# Fitting a minibinder to a four helix bundle

A phenylalanine, with an arginine and an isoleucine nearby, marks one end of the binding site on this target, a four helix bundle protein from Bacteroidota. The binder is a 67-residue minibinder that meets it with two helices. All structures and binding effects here are computed, and none is measured.

Target sequence: MTDKKAPNTIVQLTFQFALQMIDFAVQLKESHHFIIANQLVRSGTAIGASVREAQHSESRKDFIHKMKIAAKEADETCYWLELCNTSSFYPNCDLLIQRCQQICRILSKIIFTSRQRLSR

Starting binder: MEELKRELERYKEQLRRLANQPIAAWDRGASQEEIDRIIEQIIEVNAKALEVQMRIWDAKEAERAAQ

Folding the sequences together gives this model.
Amino acid sequence: MTDKKAPNTIVQLTFQFALQMIDFAVQLKESHHFIIANQLVRSGTAIGASVREAQHSESRKDFIHKMKIAAKEADETCYWLELCNTSSFYPNCDLLIQRCQQICRILSKIIFTSRQRLSR
Amino acid sequence: MEELKRELERYKEQLRRLANQPIAAWDRGASQEEIDRIIEQIIEVNAKALEVQMRIWDAKEAERAAQ
Repeated sequence: MTDKKAPNTIVQLTFQFALQMIDFAVQLKESHHFIIANQLVRSGTAIGASVREAQHSESRKDFIHKMKIAAKEADETCYWLELCNTSSFYPNCDLLIQRCQQICRILSKIIFTSRQRLSR
Repeated sequence: MEELKRELERYKEQLRRLANQPIAAWDRGASQEEIDRIIEQIIEVNAKALEVQMRIWDAKEAERAAQ
């Protein structure tokens, strides 16, 4: 068990974030906020799904494409969380927003680095 | 090619040792500043791994184009 190589850090981080999104959606549904809860689950779990797909890429172009999809889903998730955070009507999500922004920053750097060509 | 693969594995080992640090920081409610420092370290090492991975893919593409 311990001899297997650990997943990439971004893979682990986005998986844990997806679990946090599911937990938050349960809180939202308990308060009858079904529409925004469904949006958060979809976009919040799609981040890690796209990152995991990218781990099977065999080309620079395919890897960048899949990571850009993950970044789009992360940005959308940040948007939904920010909507929740504009009102005390919804549960507090300051920590989730911070974590989503941290994921966005990592994905942006991955994409930026992957687009750069090595000099001669 | 084998030199690039060894270099990539070296960076992957560094990443494995860092892998749980951001998750642990999330769990203990660490400050945003502390989490940002951890993330920057991971970004730096991951960027080096990606550069090596890209060189591997570029070498494969060059070999196919030479047929």

Every replacement is made in the binder, and each trial is built on and compared with the best design so far.

## 1. What does E9M/W26H do?

Binder E9 only grazes target K5. W26 lies against the target's L13, F17, Q20 and R99, and hydrogen-bonds to Q102 and, through backbone, to R99. Predicted affinity falls sharply, and the starting design stays. The variant has no reliable pose. Histidine may be too small and polar to stand in for tryptophan, though the pair cannot be separated.

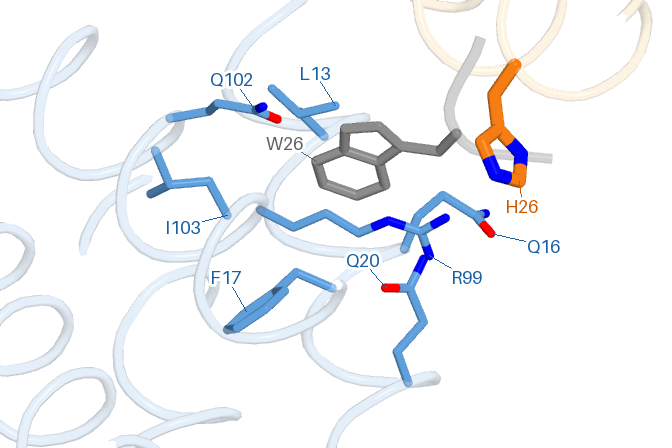
W26H, laid onto the earlier pose near target L13, F17, R99 and Q102, with the old side chain gray, the new one orange and target residues blue. These views use one predicted model apiece and draw its polar contacts as dashes; only those that persist from model to model count as bonds in the text.

## 2. How does I23V/L50Y fare?

Binder I23 rests on target Q12 and Q16, and L50 sits against F63, I110 and T113. The pair lowers predicted affinity and is dropped. With no trustworthy pose, the cause is uncertain: tyrosine may crowd a greasy patch, or valine may reach less far.

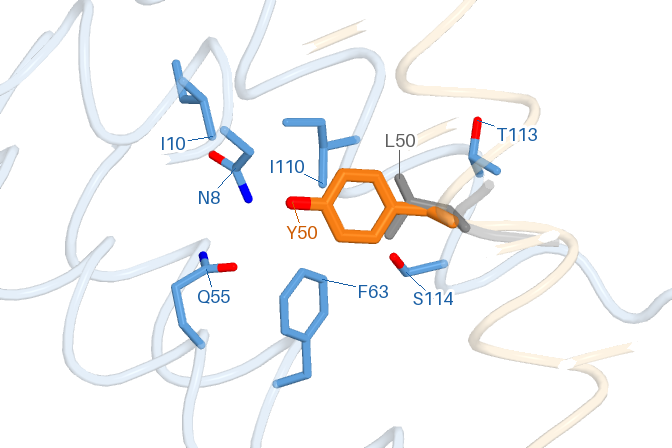
L50Y beside target F63, I110 and T113.

## 3. What comes of E51W/M54Q?

Binder E51 brushes target T113 and L118, while M54 lies among R60, F63 and S114. A large fall in predicted affinity leaves the starting design in place. The pose is again unreliable. A polar amide may suit F63 less than methionine does, but the bulky tryptophan could also be responsible.

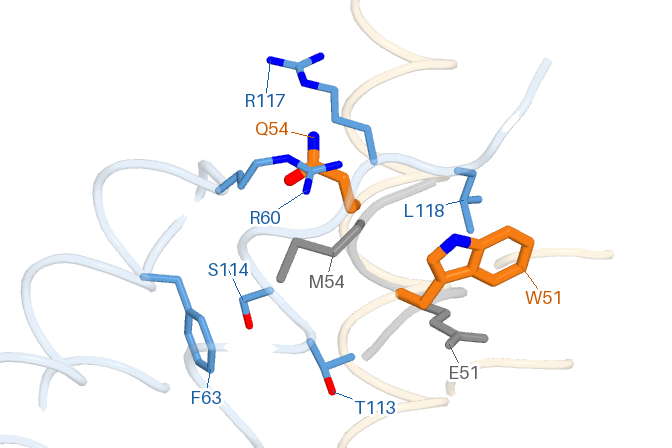
E51W/M54Q, laid onto the earlier pose near target R60, F63, S114 and L118.

## 4. What is the effect of K12Q?

Binder K12 has no lasting contact with the target. Predicted affinity rises greatly, and this becomes the best design so far. The glutamine has no lasting contact either. Elsewhere, binder L15 gains a backbone hydrogen bond to target T9, N46 meets I110, and M54 trades F63 for T113. Removing a positive charge might help against a site rich in lysine and arginine, but no direct contact explains the gain.

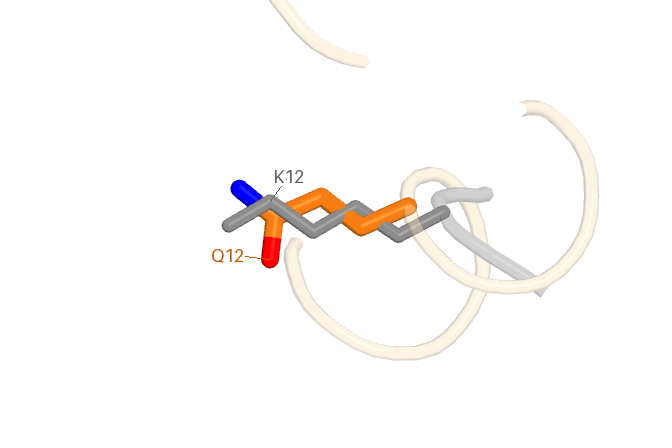
K12Q, with no target residue close enough to be drawn.

## 5. What happens with I42E?

Binder I42 leans on target T9. Predicted affinity falls steeply, so isoleucine stays. The glutamate still touches T9 and even hydrogen-bonds to it, but the contacts gained in trial 4 disappear. The new bond probably cannot repay the cost of partly burying a charge.

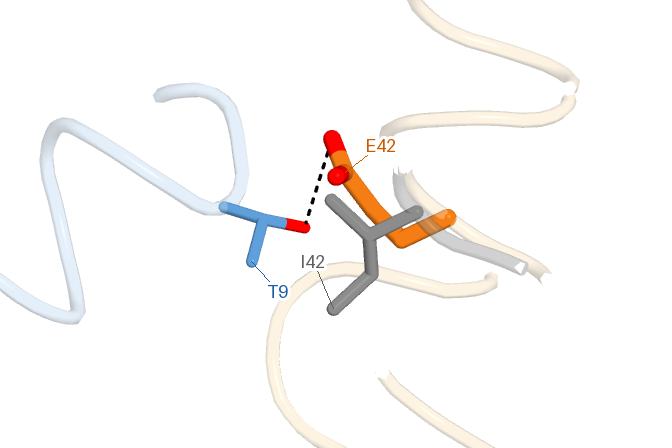
I42E beside target T9.

## 6. Where does A19G/Q32L lead?

Binder A19 skims target P7, N8, T9 and Q12, and Q32 is just within reach of Q98. Predicted affinity rises, and both replacements are carried forward. G19 makes a backbone hydrogen bond to target T9, L32 grazes Q102, and binder I42 and N46 reach I10. Losing a methyl group may let the backbone approach more closely, although neither replacement is tested alone.

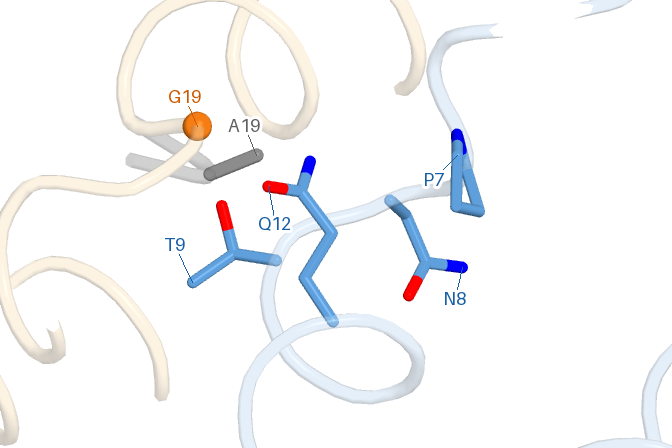
A19G near target P7, N8, T9 and Q12.

## 7. How does P22L/I39V compare?

Binder P22 touches target T9 and L13, and I39 lies against Q102 and I106. The pair raises predicted affinity and joins the best design so far. L22 keeps L13, while V39 adds R105 to its partners. Binder W26 shifts from target F17 and Q20 toward I103, N20 hydrogen-bonds to Q12, and I35 meets Q102, though I42 loses I10. Leucine may steady the helix, or the smaller valine may allow a closer fit; the credit cannot be divided.

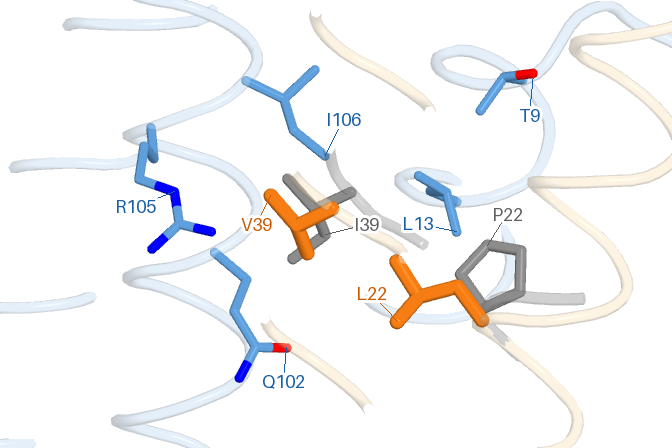
P22L/I39V near target T9, L13, Q102, R105 and I106.

## 8. What does E40D do?

Binder E40 forms a salt bridge with target R105. Predicted affinity holds steady, and glutamate is retained. Aspartate makes the same bridge, suggesting that the flexible arginine accommodates either length of acid.

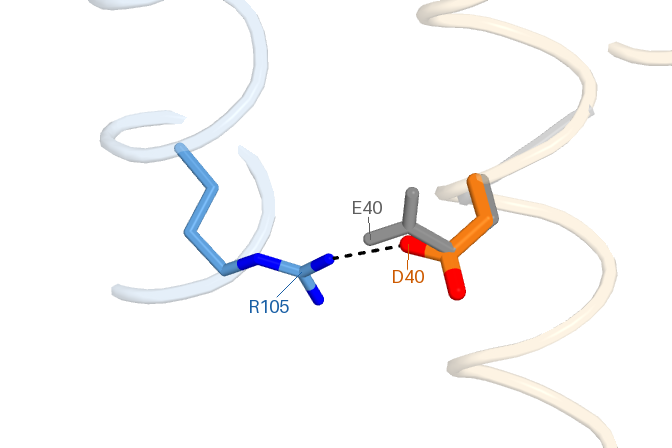
E40D beside target R105.

## 9. What follows from I23L?

Binder I23 now covers target Q12, L13 and Q16. Predicted affinity hardly moves, so the replacement is not kept. Leucine covers the same residues, as might be expected of an isomer. Binder W26 loses L13 and I103, while W57 gains a hydrogen bond to the backbone of target E58, with no evident net effect.

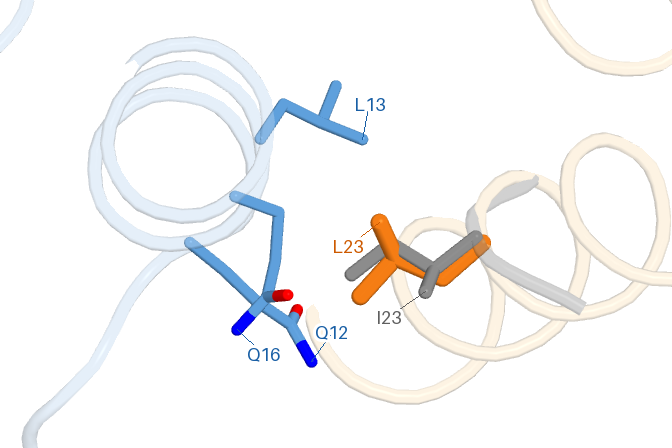
I23L against target Q12, L13 and Q16.

## 10. What about I23L/E51F?

Binder I23 touches target Q12, L13 and Q16, and E51 rests on L118. The pair leaves predicted affinity about level and is set aside. L23 keeps those partners, and F51 spreads across T113, Q116 and L118. Since I23L alone is neutral, the ring's wider contact seems to add little.

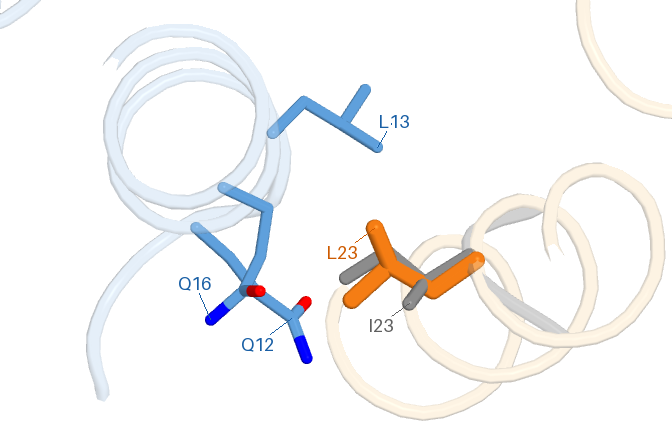
I23L with target Q12, L13 and Q16.

## 11. How does I23H/E51R turn out?

The same binder residues change: I23, against target Q12, L13 and Q16, and E51, against L118. Predicted affinity falls, and neither replacement is kept. H23 hydrogen-bonds to Q16 but gives up Q12 and L13, while R51 stays on L118. Lost nonpolar packing is a plausible cause, as is the added positive charge.

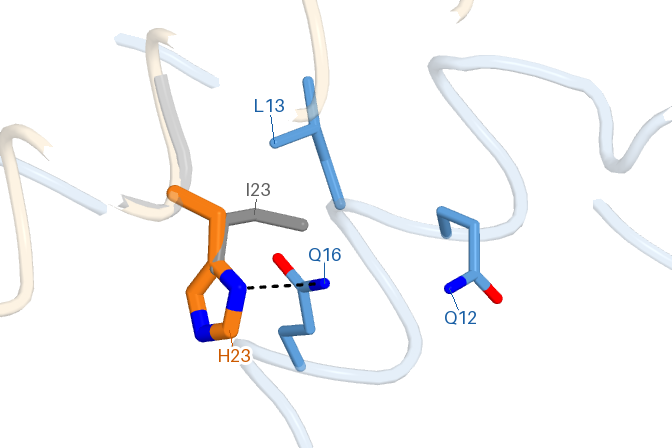
H23, from I23H, near target Q12, L13 and Q16.

## 12. What does I35K/E51F bring?

Binder I35 lies against target Q102, and E51 against L118. There is no clear change in predicted affinity, so the best design so far stands. K35 hydrogen-bonds to target Q98, and F51 again spans T113, Q116 and L118. Binder D36 gains a hydrogen bond to Q102, while N46 loses I110. These exchanges may roughly cancel.

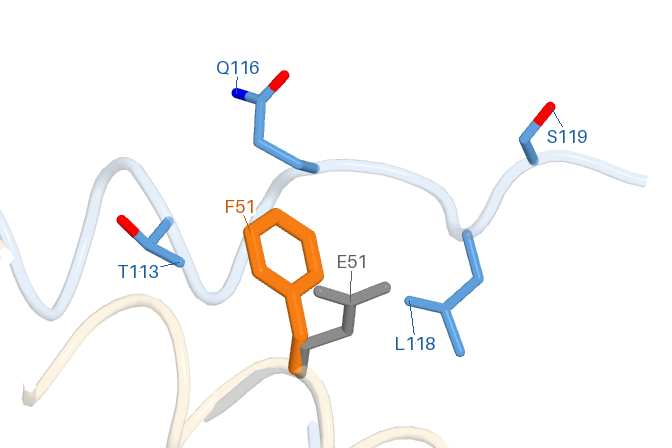
E51F near target T113, Q116, L118 and S119.

## 13. What is the result of I35K/K60R?

Binder I35 touches target Q102, whereas binder K60 has no persistent partner. Predicted affinity is much the same, and the pair is not adopted. K35 and D36 again bond to target Q98 and Q102, respectively. The new arginine only grazes target E58, probably too lightly to matter.

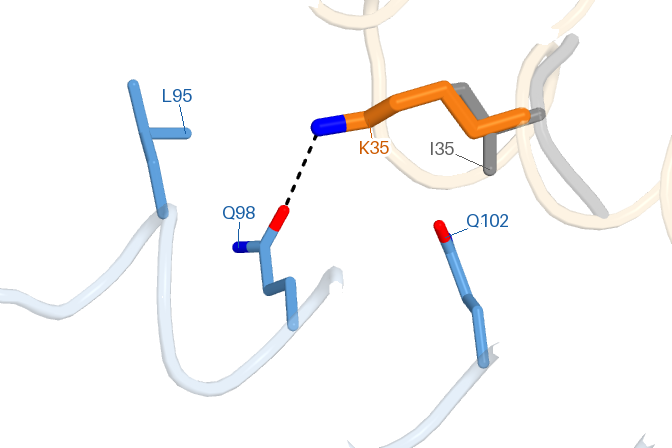
I35K near target L95, Q98 and Q102.

## 14. What happens with I23H/E51W?

Binder I23 sits on target Q12, L13 and Q16, and E51 on L118. Down goes predicted affinity, and the pair is discarded. H23 again holds only Q16, while W51 leaves L118 for T113, Q116 and R117. The histidine shared with trial 11 is a natural suspect, but it is never tested alone, and E51W also appears in the fall of trial 3.

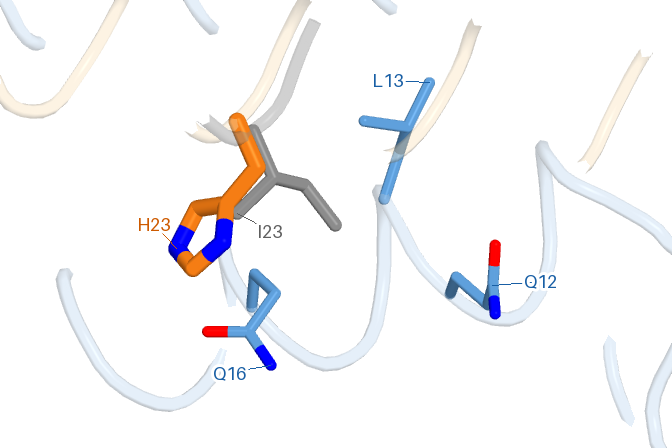
I23H beside target Q12, L13 and Q16.

## 15. How does E40D/E51F fare?

Binder E40 pairs with target R105, and E51 touches L118. Predicted affinity stays about where it was, so neither is carried forward. D40 preserves the salt bridge, F51 covers T113, Q116 and L118, and binder R16 gains a backbone hydrogen bond to T9. With E40D neutral alone, phenylalanine again seems merely tolerated.

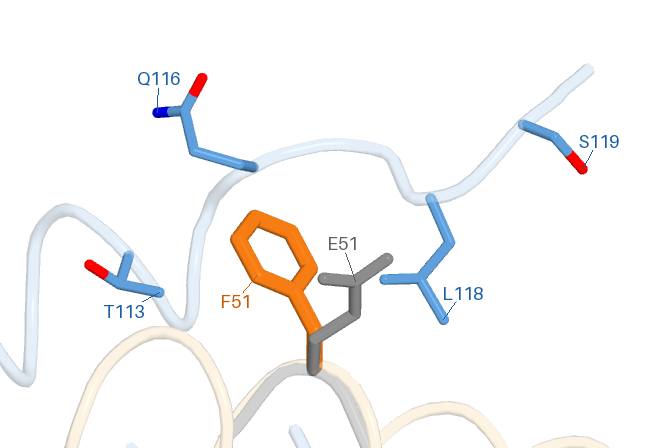
E51F beside target T113, Q116 and L118.

## 16. What does I35K do alone?

Binder I35 rests on target Q102. Predicted affinity is essentially unchanged, and isoleucine remains. K35 hydrogen-bonds to target Q98, and binder D36 to Q102. The polar bonds appear to be worth about as much as the packing they replace.

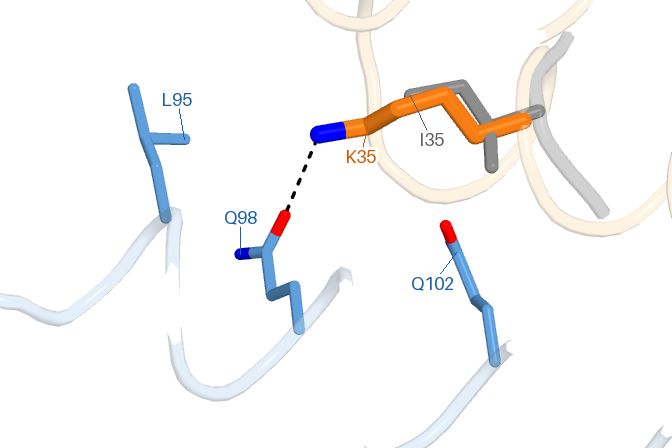
I35K with target L95, Q98 and Q102.

## Which design is best overall?

The design from trial 7 carries K12Q/A19G/P22L/Q32L/I39V. Its predicted affinity is far above that of the start, and its interface is modelled with confidence.

Final binder: MEELKRELERYQEQLRRLGNQLIAAWDRGASLEEIDRIVEQIIEVNAKALEVQMRIWDAKEAERAAQ

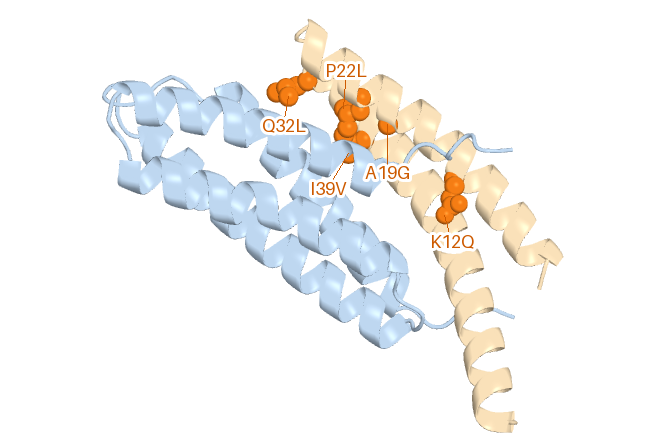
The whole final complex, with the target pale blue, the binder pale orange and side chains that differ from the start as orange spheres.

## What does this target want from a binder?

The predictions favor a largely nonpolar face with a tryptophan toward each end. Binder W26 lies against target L13, R99 and I103, helped by L22 and I23 on L13. At the other end, L50 and W57 meet target F63, with M54 on R60 and S114. Between them, V39, I42 and I43 cover target I106, while the acids D36 and E40 pair with R105.

The predictions also favor glutamine over lysine at binder position 12, and the pairs G19 with L32 and L22 with V39. There is latitude for leucine at 23, lysine at 35, aspartate at 40 and phenylalanine at 51, none with a clear gain.

Glutamate at binder position 42 is the clearest thing to avoid. Histidine at 23 or 26, valine at 23, tyrosine at 50, arginine or tryptophan at 51 and glutamine at 54 are suspect, though each is seen only in combination. On this surface, the predictions favor preserving nonpolar packing at positions such as 23 and 42 over trading it for a new hydrogen bond.